The target was recombinase RecB from Ignisphaera aggregans: MSKAIYLVAYVPSSPHRLQDLAKLAFSMNFITAFIAVKPVGVAAQSGIPEVFRLAYKLDKRFLVFPRLQDLKELMNIDLLVLVVHSDEVPDLCEVGIAESNSIALVVQTGETPFTREDVALGKLAKLSELDSYKSPNAVADAAIALVKLRNILKKGSC

The starting nanobody, numbered sequentially along its chain, was: QVQLVESGGGSVQPGESLRLSCQASGRISGVYSTAWYRQAPGKQRELVARILFDGSTKYGDSAWGRFTISRDNTRNTVYLQMTSLNVEDTAVYYCNGAYFDDEGYVNLKSYWGRGTQVTVSS

The two are predicted to dock like this:
Amino acid sequence: MSKAIYLVAYVPSSPHRLQDLAKLAFSMNFITAFIAVKPVGVAAQSGIPEVFRLAYKLDKRFLVFPRLQDLKELMNIDLLVLVVHSDEVPDLCEVGIAESNSIALVVQTGETPFTREDVALGKLAKLSELDSYKSPNAVADAAIALVKLRNILKKGSC
Amino acid sequence: QVQLVESGGGSVQPGESLRLSCQASGRISGVYSTAWYRQAPGKQRELVARILFDGSTKYGDSAWGRFTISRDNTRNTVYLQMTSLNVEDTAVYYCNGAYFDDEGYVNLKSYWGRGTQVTVSS
């Protein structure tokens, strides 16, 4: 059975960014579903309904959960990868993707940082390709991370 | 502020062992990781070993199989046990620590020790 792969928007607040992440996830066949965790504000009010409409139109899966912990407890996802921009964390290639049966790639979609409790659920990872500029937008982070992930899954290496 | 102080460096002959210590002091708001790096003259700094808060470890290529990183939480100390040393291990060894911020968010703060010299020669 092929691995289950999820793109997760962490605490999205912008409906446009949420929609862009959904479009990215739905454009890649290896992605099992797009997930929003703890959507807030206008993203919750208008973004979530629009992404459900897009998912229905494209025959894709979209899920919403109130807590990051639900990905472990309710979906039994083996590895949560929390994407951050910090020199002190392992690269995405180093966090055990090849050994995992299901992976959630969790990207920060706004200014809400991960908490210590979130880190206890998974592993922090960086994108070493971004070592010169540390504040790209969430869609760029997701795109780079998804390409790296696909390469790891196909080649067994970065 | 966190201060990292390395100790245990020195001069040894090939084949001998050393244990480096990195003691953390000051305001400790939660460790994410502690790592040993090394830098030989004219070379870039390289990872030797890293231990994460959950106990998982990673070793650099040159250290694998010969060095062991370990942690004593009661002393706020991380050790690097080095065995089977050779002349290529001569370098300044640096302790690095990454810490969660005071609010408990993942805004990691990085601190470096001053380093301790390890010299392996006949």

Every verdict on binding came from a calculation on a predicted structure, and nothing was measured.

The first candidate put isoleucine in place of Thr57, a CDR2 residue with no steady target contact. Predicted binding was improved, and this became the baseline. Isoleucine made no steady contact either, so the interface offered no explanation.

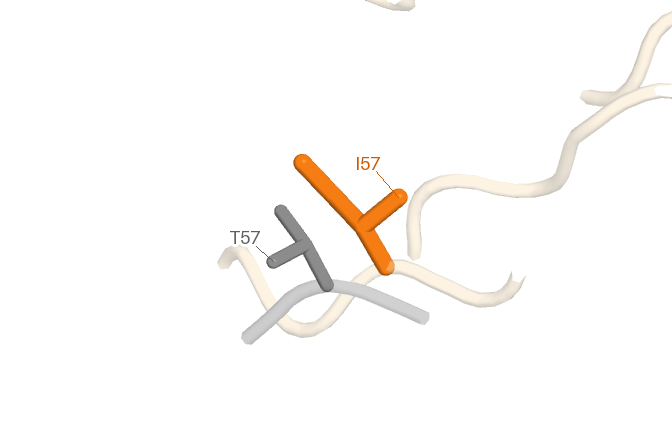
Isoleucine (orange) in place of Thr57 (gray), with no target residue (otherwise blue) near enough to draw. Throughout, dashed lines are the polar contacts of just the one model drawn; the text goes by what most predictions agree on, which may be fewer bonds.

Next came glutamate in place of Gly104 in CDR3, whose backbone hydrogen-bonded to that of target Arg116. Predicted binding was essentially unchanged, and the baseline stayed. The bond survived, plausibly because it needed no particular side chain. Binder Asp102 gained a backbone bond to Arg116, binder Ser110 traded its hydrogen bond to target Glu88 for packing, and binder Val106 lost its packing against target Leu124.

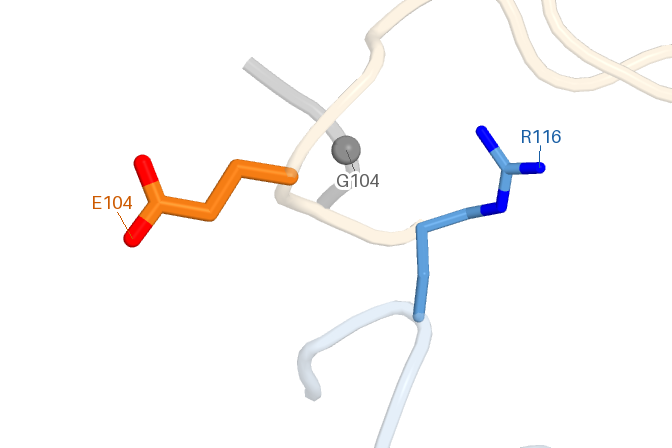
Glutamate in place of Gly104, with target Arg116.

The third candidate had glutamine in place of Phe53 in CDR2 and leucine in place of Ala98 in CDR3. The originals rested against target Val119 and Glu88, respectively. The calculation strongly disfavored the pair. Leucine still met Glu88, but glutamine only grazed Val119. Lost hydrophobic packing may have outweighed contacts gained elsewhere, though neither edit was tested alone.

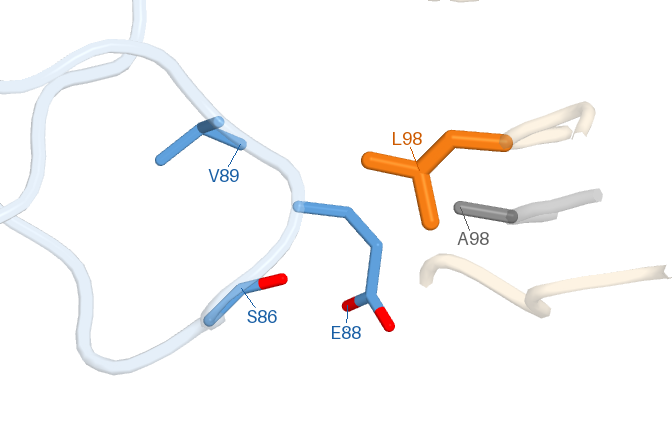
Leucine in place of Ala98, with target Ser86, Glu88 and Val89.

Tyrosine then went in place of both Ser33, a CDR1 residue brushing target Glu88, and Phe53, the partner of target Val119. Predicted affinity fell sharply. No reliable pose emerged, so crowding by the larger side chains was only a guess.

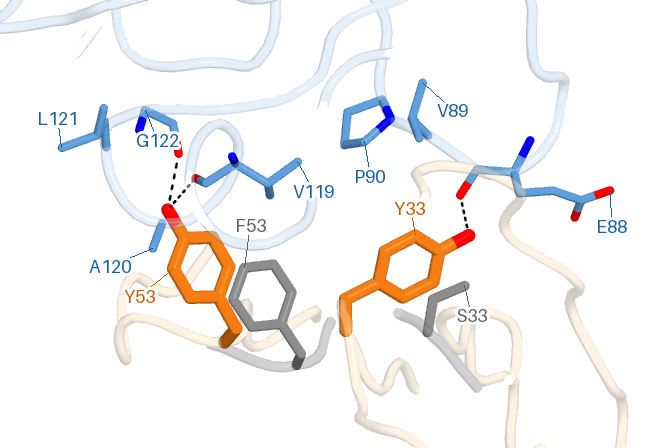
Tyrosines in place of Ser33 and Phe53, with target residues including Glu88, Pro90 and Val119.

Another candidate combined arginine in place of Leu52, which lay against target Pro90 from CDR2, with histidine in place of Leu108, which skimmed target Ser86, Val89 and Leu124 from CDR3. This was predicted to destabilize the complex greatly. The nanobody could not be placed with confidence; perhaps polar groups suited these largely nonpolar neighbors poorly.

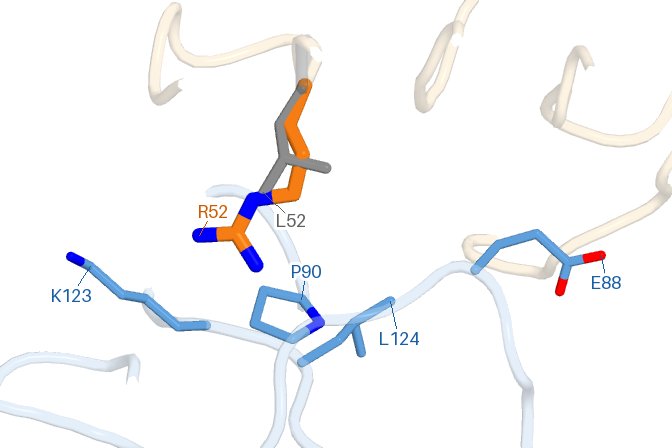
Arginine in place of Leu52, overlaid on the baseline pose, with target Glu88, Pro90, Lys123 and Leu124.

Asparagine in place of Gly30, in CDR1, came with glutamate in place of Gly104. Gly30 had slight contact with target Arg116, while Gly104 bonded to its backbone. Predicted affinity rose, and both edits joined the baseline. Those contacts persisted, and binder Asp102 and Ser110 changed as they had with glutamate alone. Since that single edit had been neutral, asparagine seemed to matter, by itself or in combination, although its faint contact did not show why.

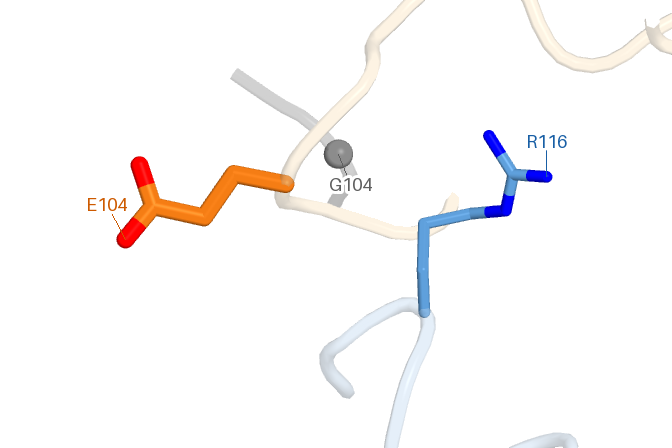
Glutamate in place of Gly104, beside target Arg116.

Within CDR3, threonine went in place of Tyr105 and isoleucine in place of Leu108. The tyrosine lay against target Pro113 and Thr115; the leucine lightly touched target Ser86, Glu88, Val89 and Leu124. Predicted binding was greatly reduced, with no dependable pose. Losing the ring's broad packing surface was a plausible cause, but this pair could not establish it.

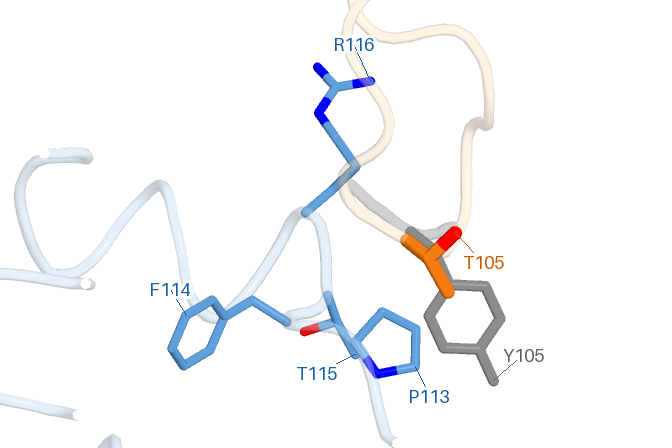
Threonine in place of Tyr105, with target Pro113 through Arg116.

The next candidate carried tyrosine in place of Arg50 and methionine in place of the loosely engaged Leu108. From CDR2, Arg50 pressed against target Pro90 and formed a salt bridge with target Glu94. The combination was heavily disfavored by the calculation, and its pose was uncertain. Tyrosine could not supply the positive charge, which may have contributed.

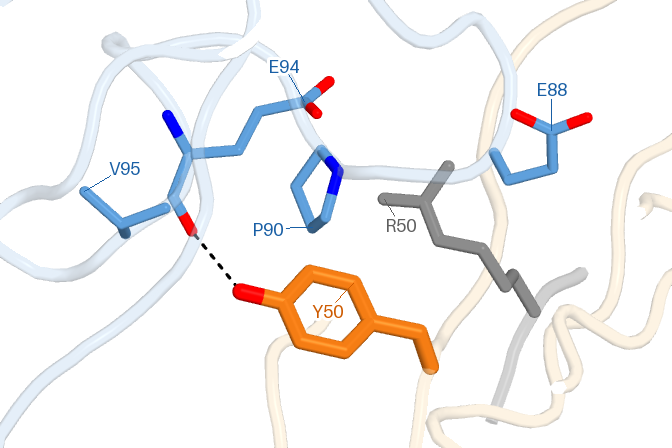
Tyrosine in place of Arg50, with target Glu88, Pro90, Glu94 and Val95.

Then came alanine in place of Ser33, at the fringe of target Glu88, and arginine in place of Glu104, the backbone partner of target Arg116. The calculation favored this candidate, which became the baseline. The contacts stayed the same, leaving the gain unexplained and neither edit singled out. Position 104 had now kept its backbone bond with either charge.

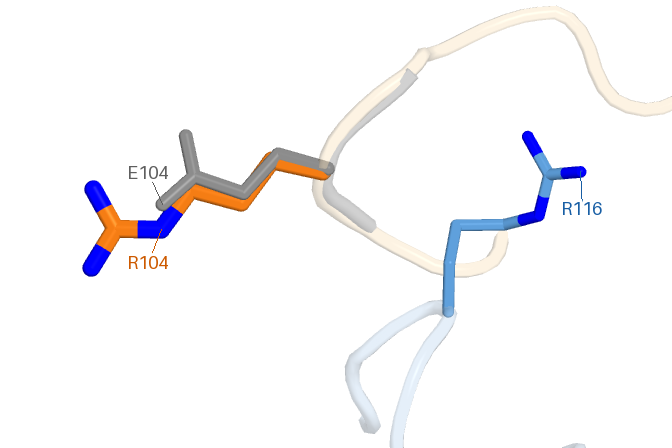
Arginine in place of Glu104, with target Arg116.

A single edit followed, aspartate in place of Tyr105, whose ring covered target Pro113 and Thr115. Predicted affinity fell steeply. Aspartate packed only against Pro113, and the pose shifted. Binder Asp102 and Arg104 lost their bonds to target Arg116, and binder Ser110 came off target Glu88. The tyrosine therefore appeared to position much of CDR3 in a way that a short, charged side chain could not.

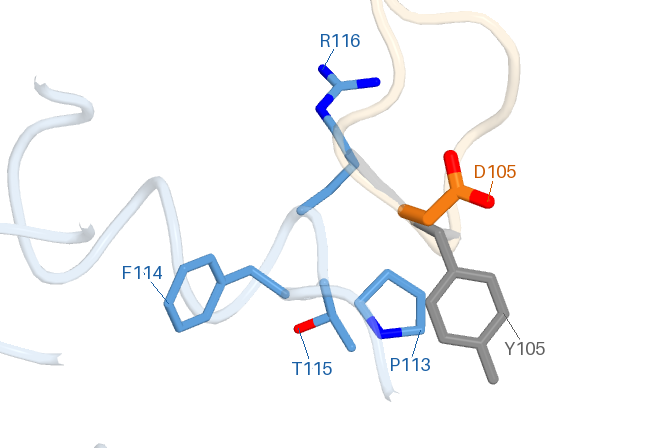
Aspartate in place of Tyr105, with target Pro113 through Arg116.

Glycine was tried in place of Ser110, the CDR3 residue resting on target Glu88. Predicted binding was reduced. Having no side chain, glycine scarcely reached Glu88, and binder Lys58 lost its salt bridge to target Glu94. New contacts from binder Ser29 and Tyr32 apparently did not compensate.

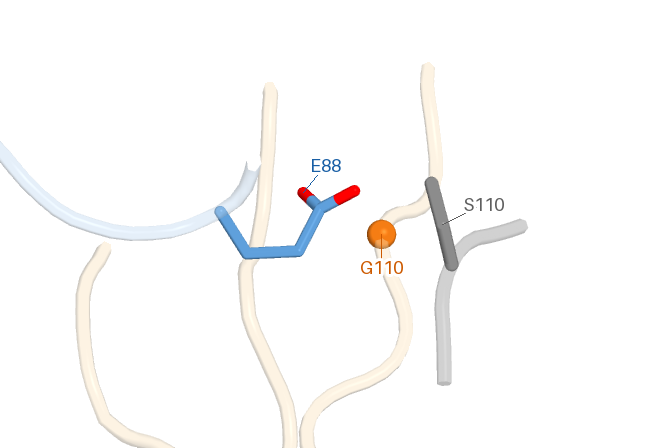
Glycine in place of Ser110, with target Glu88.

Proline in place of Glu103 altered a CDR3 residue that only brushed target Arg116. Predicted affinity held about level, and the edit was not kept. Proline's contact was equally slight, suggesting that this side chain contributed little.

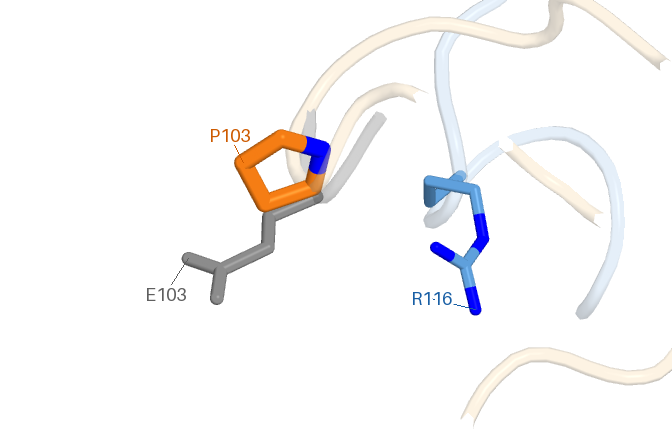
Proline in place of Glu103, with target Arg116.

Valine in place of Arg50 was paired with histidine in place of Val106. Arg50 engaged target Pro90 and Glu94, while Val106, in CDR3, packed against target Phe114 and shared a backbone hydrogen bond with it. The edits were predicted to destabilize the complex severely, and no trustworthy pose resulted. A lost salt bridge, a bulkier polar group beside Phe114, or both could have been responsible.

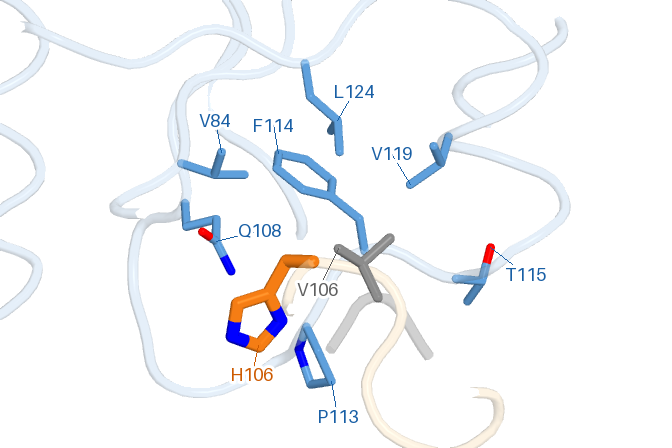
Histidine in place of Val106, with target residues including Phe114, Val119 and Leu124.

Two neighbors changed next, with proline in place of Arg104, bonded to target Arg116, and arginine in place of Tyr105, seated on target Pro113 and Thr115. There was a large fall in predicted affinity. Proline kept the backbone bond, presumably through its carbonyl, but arginine retained only Pro113. Binder Val106 gained packing, while binder Arg50 left target Pro90 and binder Asp102 lost its bond to Arg116. This again fitted a need for tyrosine, though proline may have shared the blame.

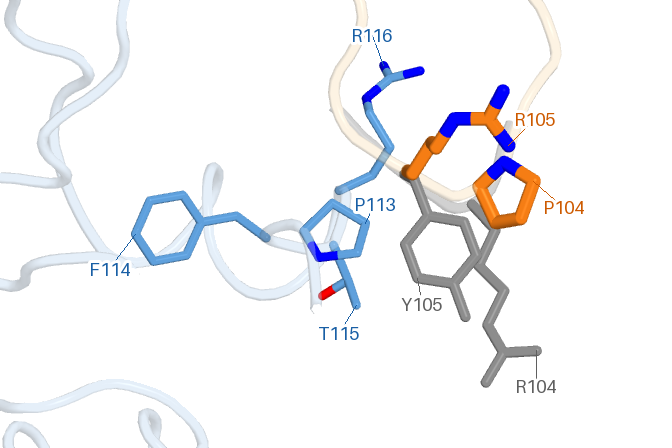
Proline in place of Arg104 and arginine in place of Tyr105, with target Pro113 through Arg116.

Also in CDR3, tryptophan went in place of Phe100, which leaned on target Arg116, and proline in place of Val106, the partner of target Phe114. The calculation strongly disfavored this candidate and gave no reliable placement. Proline's lack of an amide hydrogen might have broken the backbone pairing, or tryptophan might have been too large.

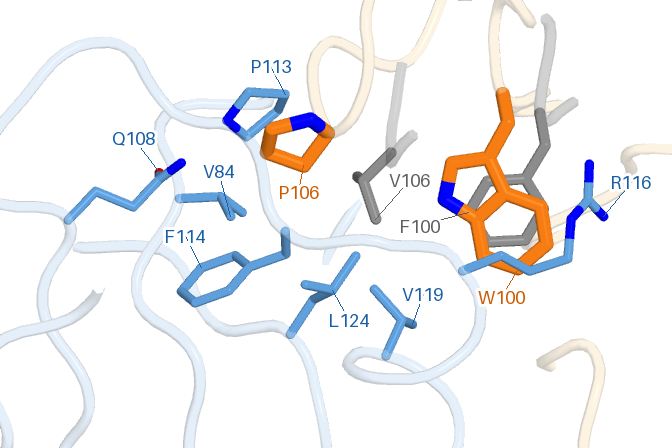
Tryptophan in place of Phe100 and proline in place of Val106, with target residues including Phe114, Arg116 and Val119.

Isoleucine in place of Leu108 then appeared alone, where leucine had skimmed target Ser86, Glu88, Val89 and Leu124. Predicted binding was about unchanged, so the baseline stood. Isoleucine packed against Glu88, and binder Ser110 gained a hydrogen bond to it. This tolerance pointed to threonine at 105 as the trouble in the earlier pair, although the baseline had since changed.

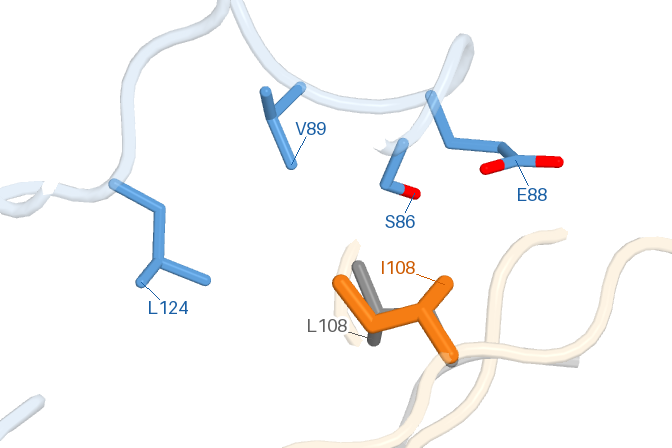
Isoleucine in place of Leu108, with target Ser86, Glu88, Val89 and Leu124.

Aspartate in place of Asn30 came with serine in place of Asp102. By now Asn30 hydrogen-bonded to target Arg116, as did the backbone of Asp102. The calculation showed no real preference, and neither edit was retained. Binder Asp30 formed a salt bridge with Arg116, Ser102 kept the backbone bond, and Ser29 added another. The cost of pulling charges out of water may have offset the new pairing.

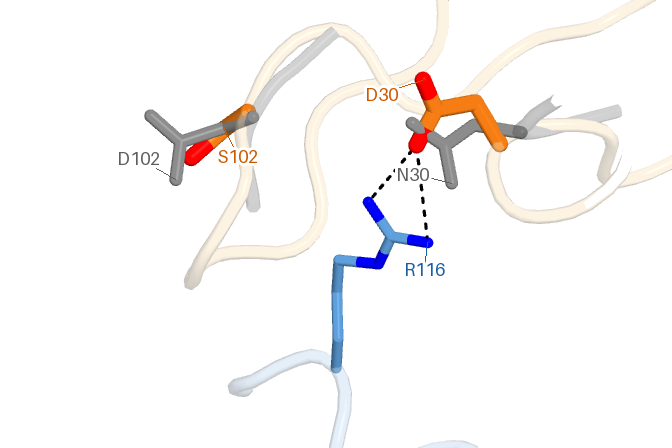
Aspartate in place of Asn30 and serine in place of Asp102, with target Arg116.

Methionine in place of Glu103 accompanied phenylalanine in place of Leu108. Both originals made glancing contacts, the first with target Arg116 and the second with target Ser86, Glu88, Val89 and Leu124. Predicted affinity hardly moved, and the baseline remained. Phenylalanine packed against that whole patch, but binder Ser110 lost its packing on Glu88, so one contact may simply have replaced another.

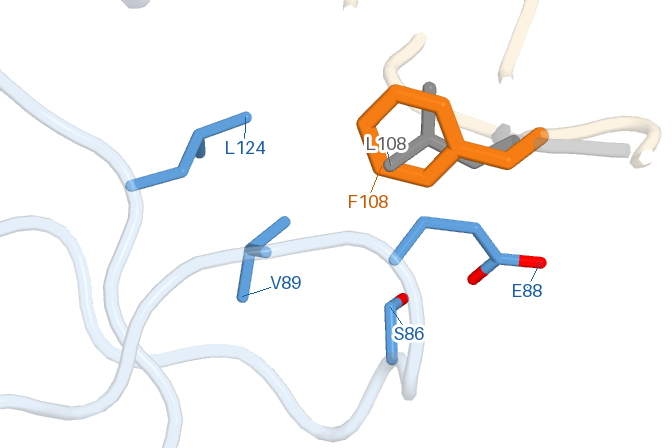
Phenylalanine in place of Leu108, with target Ser86, Glu88, Val89 and Leu124.

The best design overall was thus the ninth candidate: QVQLVESGGGSVQPGESLRLSCQASGRISNVYATAWYRQAPGKQRELVARILFDGSIKYGDSAWGRFTISRDNTRNTVYLQMTSLNVEDTAVYYCNGAYFDDERYVNLKSYWGRGTQVTVSS

It carried asparagine in place of Gly30, alanine in place of Ser33, isoleucine in place of Thr57 and arginine in place of Gly104. Its predicted binding was greatly improved over the start, and its interface was modelled with confidence.

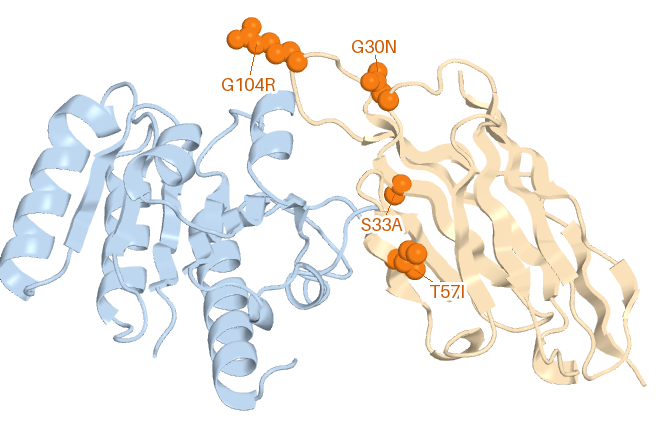
The final complex, with the target pale blue, the binder pale orange and side chains differing from the start as orange spheres.

What the predictions favored was a CDR3 lying along target Pro113 through Arg116, with backbone bonds from binder positions 104 and 106. The clearest side-chain preference was for tyrosine at 105, and serine at 110 beat glycine against target Glu88. Paired edits suggested, less firmly, keeping compact Val106 and aromatic Phe100, along with hydrophobic Leu52 and Phe53 against target Pro90 and Val119. Binder Arg50 and Lys58 supplied positive charge to target Glu94, and binder Tyr32 covered target Val89 and Leu124.

The calculation tolerated other residues at binder position 103 and other hydrophobic ones at 108, but extra contacts alone did not ensure higher predicted affinity. It disfavored candidates that put polar or charged groups at the packing positions or removed Arg50. The edits it favored left those side chains intact and fell where contact was slight, absent or made through the backbone.